Nanobody variants against a Strongyloidea sugar transferase domain protein

The target is a nucleotide-diphospho-sugar transferase domain-containing protein from Strongyloidea.

Target sequence: MVLLQTMFRRHCVVAEVLKTTDWVLFIDADIGIVNPTRLIEEFIDTRYDLTFYDRFCSWEVAMGSYIVKNTQFSRSFLLNFANFETHLPDSFHGSDNGAIHAYLLETLMPESRREAHVCYSIWHQSTGFDDLFLYEACIRSILGSQRNFEKVRIVRKGTGWVRDIWITGSMWSPERDFMLHGMKESDRSAFPDGLFSKMRSLISSRFRWYPPLTKDLDLQQCSTGNVEWHYDMRLRVPRATVEEQLREMARVVELERWSALGRVKDYL

Starting nanobody, numbered sequentially along the chain: QLQLVESGGGLVQAGGSLRLSCTASGSTGNMGWFRQGPGKEREFVAVIFSGDGAAYYVDSVKGRFTISRDNAKNTLYLQMNSLKSEDTAVYYCAATTEENTDRIYWGKGTRVTVSS

The two are predicted to dock like this:
């Protein structure tokens, strides 16, 4: 009897729901819509069966949200990914967030599997977040700048429907932002510690989380379909303010990725 | 395919100075220096970003090393001052292209030896 971890079951659920509709937007429970006047159709491209986003505060392909079209390819993709849980190493593996990287390479660039051998070795020997992120950087460098595969795309960093809230101190702009990840206090988790920890001082003041809501959600209004989230309007700022902070964060993340890839080179 | 060629390595006395150069075969995006000492892992030294030209350094070289680039010549420099024996290493140039900042290309390295 094989006992599967619950972390992958959500993708099985999406595959099942997908049988009953043309499109599914999957969002994690801690993602909030800060600009409800924008439409998810802005991000739909009928040429692709699956659309992922590139996480802003790291180099991870994000599994907390994706757009999926009802096709045999996409249903098989999600089911096979859920079953990929049985291929997790006996290491600090990052669950589905770690596995998606290997899965994407195996599925989209199988010809590069030999080159990825060093990445898999890092993953199988992983003892914490530093090693996990090293493995992810390794895979992402092999995938390269190719963002558009035949039926799958990864939208460019900063062009997706969602971003992490803490990298701007919970500040947001309606001219820029649609959805924000990290609406719960427990999402205050630090940007990955330890990897080039000496560079953290560049981002420490920006890596803050302020409560984004001024009061609890009115559950009675959920049944009417008109729920206001009570966003703290003091956190609403001009577009330029958000973009400056995101630009600086992107630079810090790129520096940490350079450091990680230098270490990967040594494993060869 | 971007190719990188380092030069300027050599033997120098502690407290001395040396300038490394790295010439790229084409236009580059971000560029940086790494080093690998005897029996050690390759470590980050410095990077210069193509956008605003911002430079970043590992703490152990701050105030002693200066990274710079000449875009017209596709050349990266590392000015190393007040050299110490622990700076002894093979120094590697690293770069991206403008089109693909996710792929890092590496040079073959140039040896720097600091004698006490």
């Amino acid at each position: 009897m094989v006992l599967l971890q619950t972390m992958f079951r959500r993708h099985c659920v999406v595959a099942e729901v997908l049988k009953t509709t043309d499109w599914v937007l999957f969002i994690d429970a801690d993602i909030g819509i800060v600009n409800p006047t924008r439409l998810i159709e802005e991000f739909i491209d009928t040429r692709y069966d699956l659309t992922f986003y590139d996480r802003f505060c790291s180099w991870e392909v994000a599994m907390g949200s994706y757009i999926v079209k009802n096709t045999q390819f996409s249903r098989s993709f999600l089911l096979n990914f859920a079953n990929f849980e049985t291929h997790l190493p006996d290491s600090f593996h990052g669950s589905d967030n770690g596995a998606i990287h290997a899965y994407l390479l195996e599925t989209l660039m199988p010809e590069s599997r030999r080159e990825a051998h060093v990445c898999y070795s890092i993953w199988h020997q992983s003892t914490g977040f530093d090693d996990l992120f090293l493995y992810e950087a390794c895979i992402r460098s092999i995938l390269g700048s190719q963002r558009n595969f035949e039926k799958v795309r990864i939208v460019r960093k900063g062009t997706g429907w969602v971003r992490d809230i803490w990298i701007t101190g919970s500040m947001w702009s309606p001219e820029r932002d649609f959805m924000l990840h990290g609406m719960k206090e427990s999402d205050r988790s630090a940007f990955p510690d330890g990897l080039f920890s000496k560079m953290r001082s560049l981002i420490s003041s920006r890596f803050r989380w302020y409560p984004p809501l001024t009061k609890d959600l009115d559950l009675q209004q959920c049944s009417t379909g008109n729920v206001e989230w009570h966003y703290d309007m003091r956190l609403r700022v001009p577009r330029a303010t958000v973009e400056e902070q995101l630009r600086e964060m992107a630079r810090v993340v790129e520096l940490e990725r350079w450091s990680a890839l230098g270490r990967v080179k040594d494993y060869l | 395919q971007l190719q990188l060629v380092e030069s300027g390595g050599g033997l120098v006395q502690a407290g001395g100075s040396l300038r490394l150069s790295c010439t790229a075969s084409g236009s580059t995006g971000n560029m940086g220096w790494f080093r690998q000492g005897p029996g050690k892992e390759r470590e980050f030294v410095a990077v210069i970003f193509s956008g605003d030209g911002a430079a970043y350094y590992v703490d152990s070289v701050k105030g002693r090393f200066t990274i710079s680039r000449d875009n017209a010549k596709n050349t990266l420099y590392l000015q190393m001052n007040s050299l110490k024996s622990e700076d002894t290493a093979v120094y590697y140039c690293a770069a991206t292209t403008e089109e693909n900042t996710d792929r890092i290309y590496w040079g073959k390295g140039t040896r720097v030896t600091v004698s006490s």

Every structure and binding effect described here is computed, and none has been measured.

(1) The first variant is Y56N, which replaces a nanobody tyrosine lying against the target's L202, R251 and L255. It is predicted to bind more weakly than the starting design, which remains the reference. No reliable bound arrangement emerges, but a short amide probably cannot cover those leucines as an aromatic ring does.

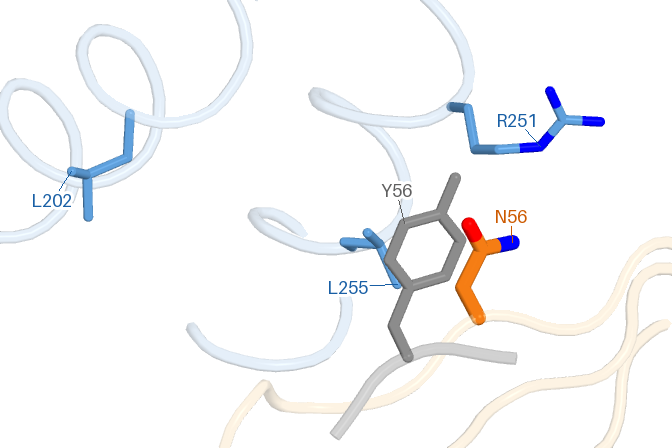
Y56N beside target residues L202, R251 and L255, with the old side chain in gray, the new one in orange and the target's residues in blue. Throughout, dashed lines are the polar contacts of just the one model drawn; a bond that most other predictions lack is treated as absent in the text.

(2) N30V changes an asparagine that rests against the target's W258. Predicted binding is much weaker, and the nanobody cannot be placed with confidence. Valine is nonpolar and branches right beside the backbone, so it may disturb the shape of this loop.

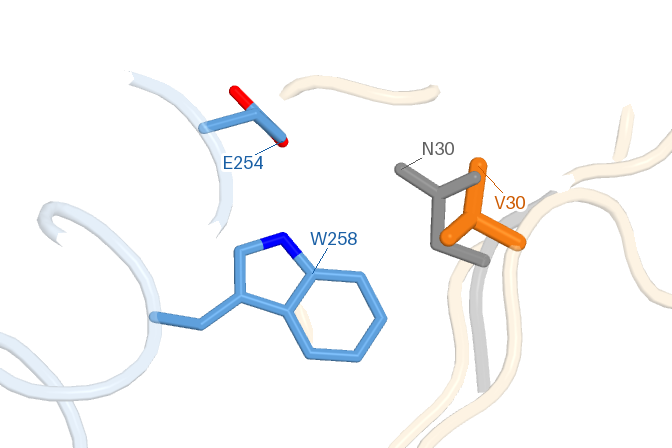
N30V with target residues E254 and W258.

(3) I104L swaps an isoleucine touching the target's W258 and L261 for its isomer. This variant is predicted to bind much more tightly and becomes the reference. Leucine touches the same two residues. Elsewhere, the nanobody's F44 gains contact with W258, while R42 loses a salt bridge and T96 and D102 lose packing contacts. Moving the branch one carbon outward may let the side chain fit the target helix more comfortably.

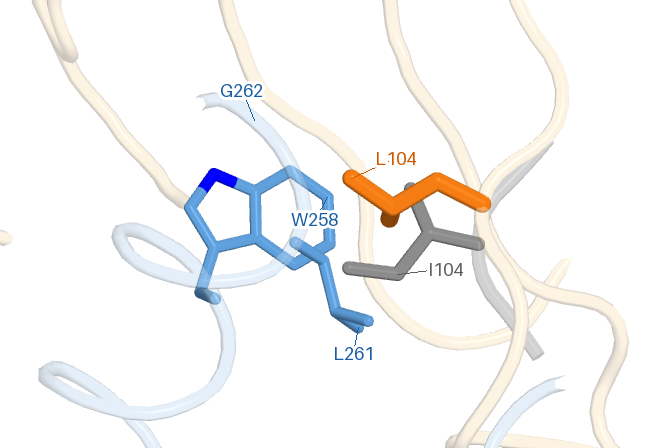
I104L with target residues W258, L261 and G262.

(4) G32Y/D102N alters a glycine that only grazes the target's W258 and an aspartate that forms salt bridges with its R147 and R257. The pair is predicted to bind much more weakly than the reference. With no dependable model of the complex, the cause could be crowding by tyrosine, the missing charge, or both.

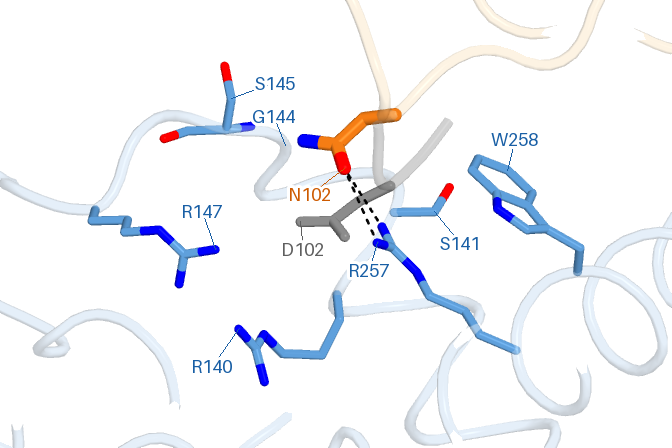
D102N among target residues including R147, R257 and W258.

(5) N30S shortens the asparagine next to the target's W258. Predicted binding is essentially unchanged, and the mutation is not kept. Serine preserves the W258 contact, and the nanobody's D102 now touches target G144. Taken with N30V, this suggests that the position suits a small polar side chain better than a branched, greasy one.

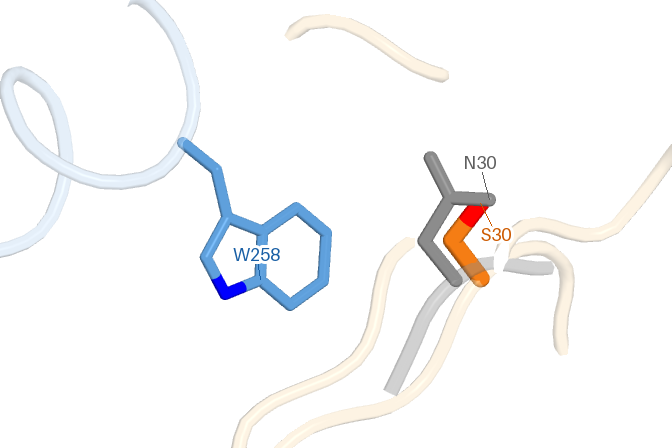
N30S beside the target's W258.

(6) In F49I/L104V, the outgoing phenylalanine sits against the target's E254 and L255, and the leucine against its W258 and L261. The variant is expected to bind much more weakly, and it yields no convincing complex. Both replacements are smaller and branch near the backbone, so either could leave the helix poorly covered.

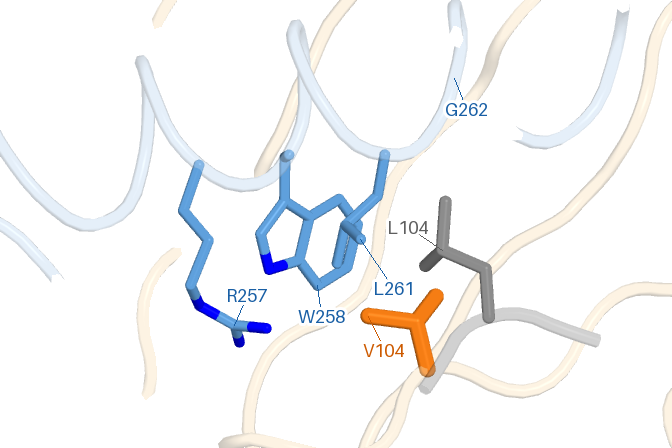
L104V with target residues R257, W258, L261 and G262.

(7) G32V adds a side chain where glycine hardly reaches the target's W258. The prediction is much weaker binding. Valine does pack against W258, and the nanobody's E41 gains a salt bridge to target R263, but its Y56 comes away from target L255. The added bulk may nudge the nanobody into a less favorable position, despite the new contacts.

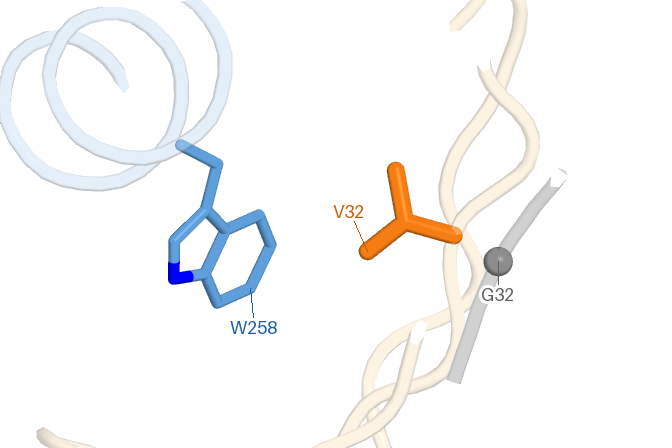
G32V beside the target's W258.

(8) Y56V/A94G trims two residues. Y56 hydrogen bonds to the target's R251 and lies against R251 and L255, while A94 just brushes its W258. Together the mutations are predicted to weaken binding greatly. V56 keeps only L255, and G94 remains at the edge of W258. Losing the tyrosine is a plausible cause, given Y56N, though a more flexible glycine may contribute.

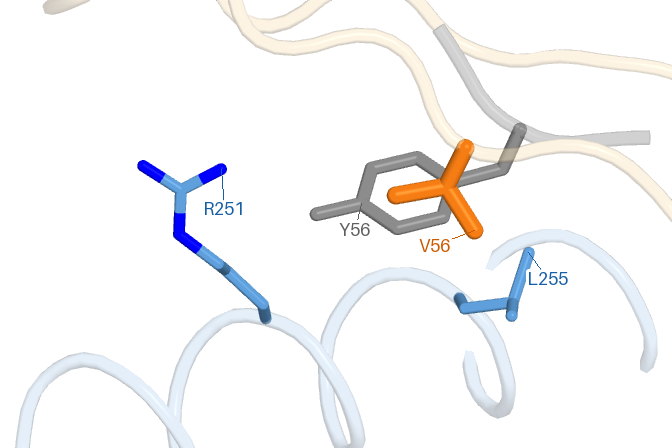
Y56V with target residues R251 and L255.

(9) L104N puts a polar amide in place of the leucine on the target's W258 and L261. It is predicted to bind more weakly. Asparagine still reaches both residues, although the nanobody's N100 no longer packs against target S145. Since asparagine resembles leucine in shape, the likely cost is burying a polar group on a hydrophobic patch.

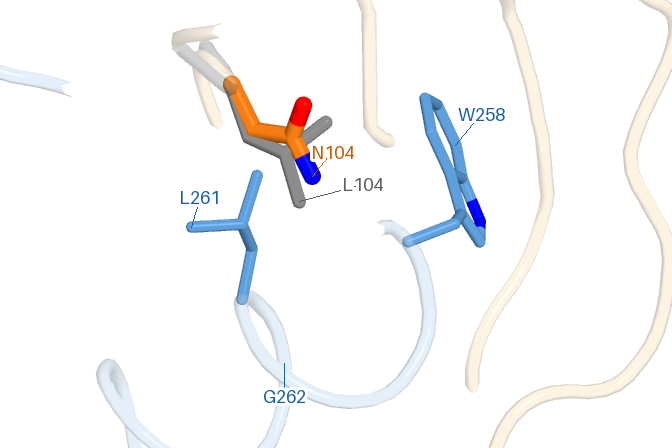
L104N with target residues W258, L261 and G262.

(10) G32I again replaces the glycine at the fringe of the target's W258. Computed binding is weaker than for the reference. Isoleucine meets W258 while the nanobody's F44 loses it, and its Q36 and E41 gain polar contacts with target D266 and R263. Space here appears limited, yet isoleucine costs less than the smaller valine, so size alone cannot explain the order.

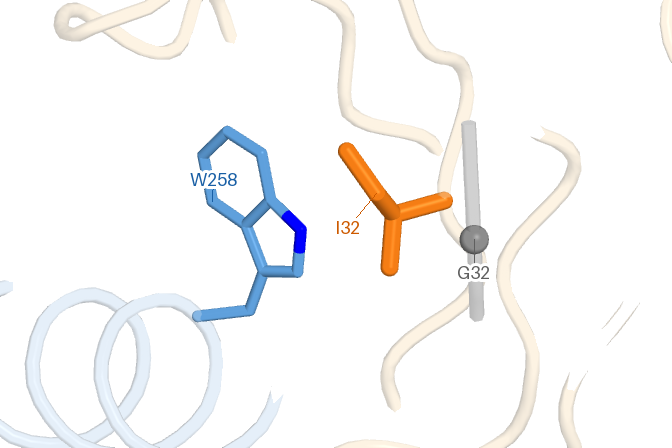
G32I beside the target's W258.

(11) G51D/D102Y changes a glycine with no consistent target contact and the aspartate paired with the target's R147 and R257. The variant is predicted to bind more tightly, and both mutations join I104L in the reference. D51 forms a salt bridge with target R251. Y102 gives up the old salt bridges, but hydrogen bonds to target D54 and nestles against D54, W59, R140, S145 and R257. The nanobody's N100 also gains a hydrogen bond to the backbone of target S141. The new charge pair, the ring's broad contact, or both may be responsible.

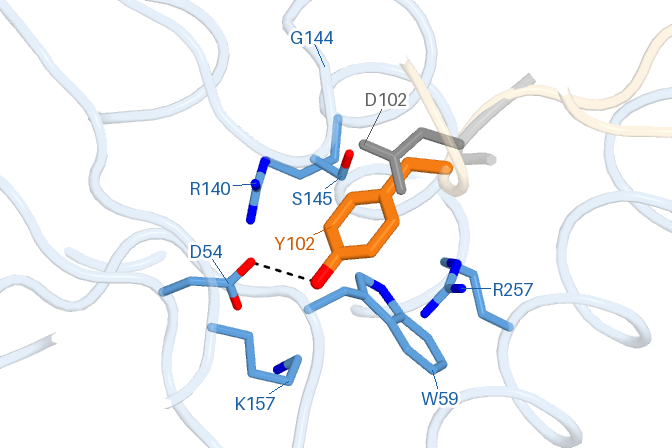
D102Y among target residues including D54, W59, R140, S145 and R257.

(12) A94Y enlarges an alanine that has only marginal contact with the target's W258. Compared with the new reference, it is predicted to bind much more weakly. Tyrosine presses against W258, and the nanobody's R42 regains its salt bridge with target D266. These gains do not explain the result; the ring may simply be too large for the space.

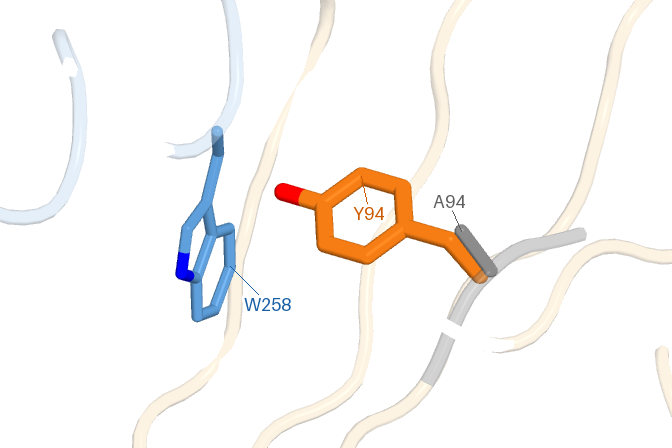
A94Y beside the target's W258.

(13) T96M/Y102T replaces a threonine touching the target's W258 and the tyrosine lodged among its D54, W59, R140, S145 and R257. Weaker binding is predicted. M96 still contacts W258, but T102 reaches only target G144, and the nanobody's N100 loses its hydrogen bonds to the target backbone. Removing the ring seems the likelier cause, although methionine is not tested alone.

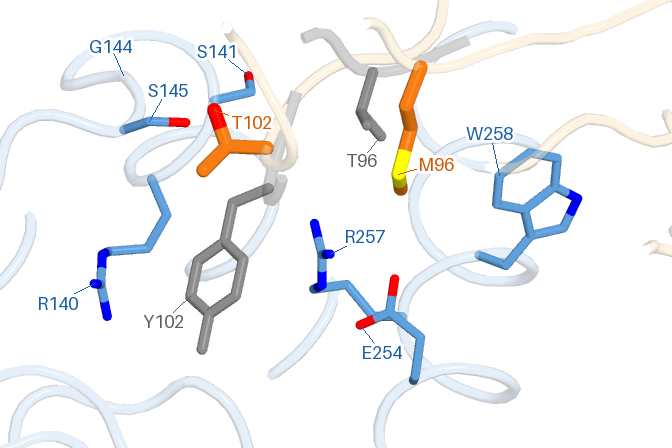
Y102T and T96M with target residues including R140, G144, S145, R257 and W258.

(14) E99D/N100D changes two loop neighbors. E99 scarcely meets the target's S145, while N100 hydrogen bonds to the backbone of target S141 and S145 and leans on G144. The variant is predicted to bind about as tightly as the reference and is not carried forward. D99 stays peripheral. D100 keeps G144 and the S145 backbone bond, and a further hydrogen bond to S145 perhaps offsets the one lost to S141.

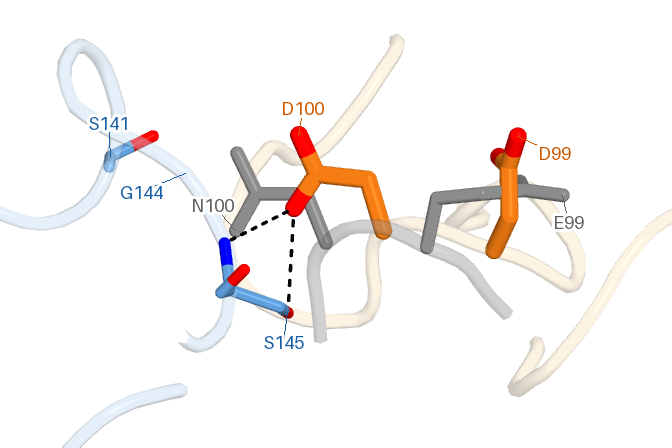
N100D and E99D with target residues S141, G144 and S145.

(15) F49Y/E99S adds a hydroxyl to the ring lying across the target's R251, E254 and L255, and shortens the glutamate near its S145. This combination is predicted to bind much more weakly. Y49 retains only E254, S99 remains marginal, and the nanobody's N100 loses its bond to target S141. The hydroxyl may displace the ring, but an effect of E99S on the loop cannot be excluded.

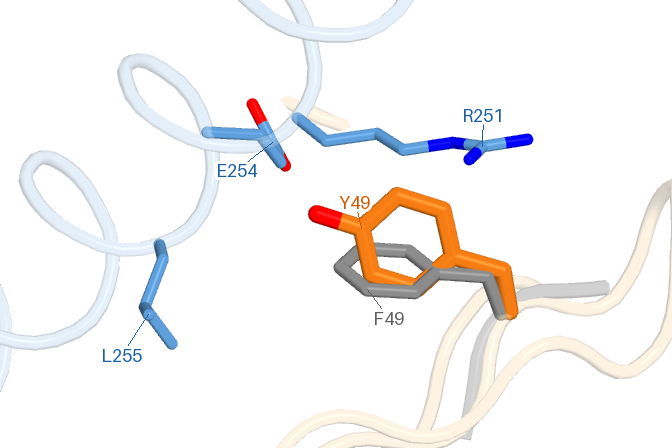
F49Y with target residues R251, E254 and L255.

The best design overall is variant 11, carrying G51D/D102Y/I104L. It is predicted to bind much more tightly than the start, with a confidently modelled interface.

Final sequence: QLQLVESGGGLVQAGGSLRLSCTASGSTGNMGWFRQGPGKEREFVAVIFSDDGAAYYVDSVKGRFTISRDNAKNTLYLQMNSLKSEDTAVYYCAATTEENTYRLYWGKGTRVTVSS

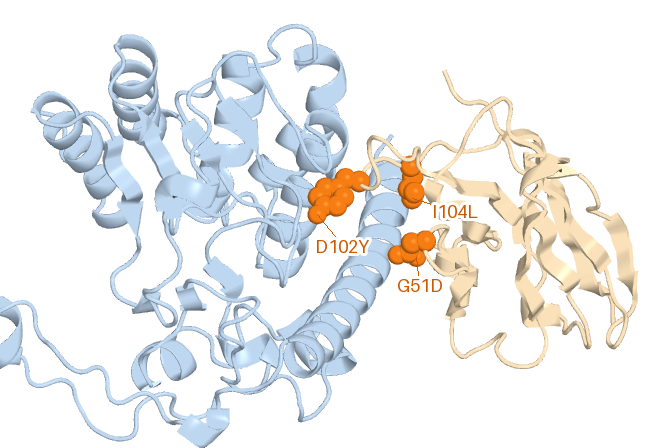
The final complex, with the target in pale blue, the nanobody in pale orange and the side chains that differ from the start as orange spheres.

The predictions favor a binder that fits closely along the target helix from R251 to D266, with W258 at the center. The nanobody's F34, V47, T96 and L104 surround that tryptophan, and its W106 covers target G262 and K265. Leucine at 104 has the clearest support, outperforming both isoleucine and asparagine in single mutations. Near the target's R251 and L255, the favored design keeps the aromatic F49 and Y56, while its acidic D51 and D52 pair with the arginine.

A second patch lies around the target's S141 to S145. Here the predictions favor a hydrogen-bonding asparagine or aspartate at nanobody position 100 and a tyrosine at 102 reaching target D54 and W59, although the tyrosine's gain is seen only together with G51D.

They disfavor extra bulk at nanobody positions 32 and 94, even when it adds contact with W258. They also argue against valine at 30, where asparagine or serine serves, and against shrinking Y56. F49 is best left alone, with the caveat that both of its replacements come paired with another mutation.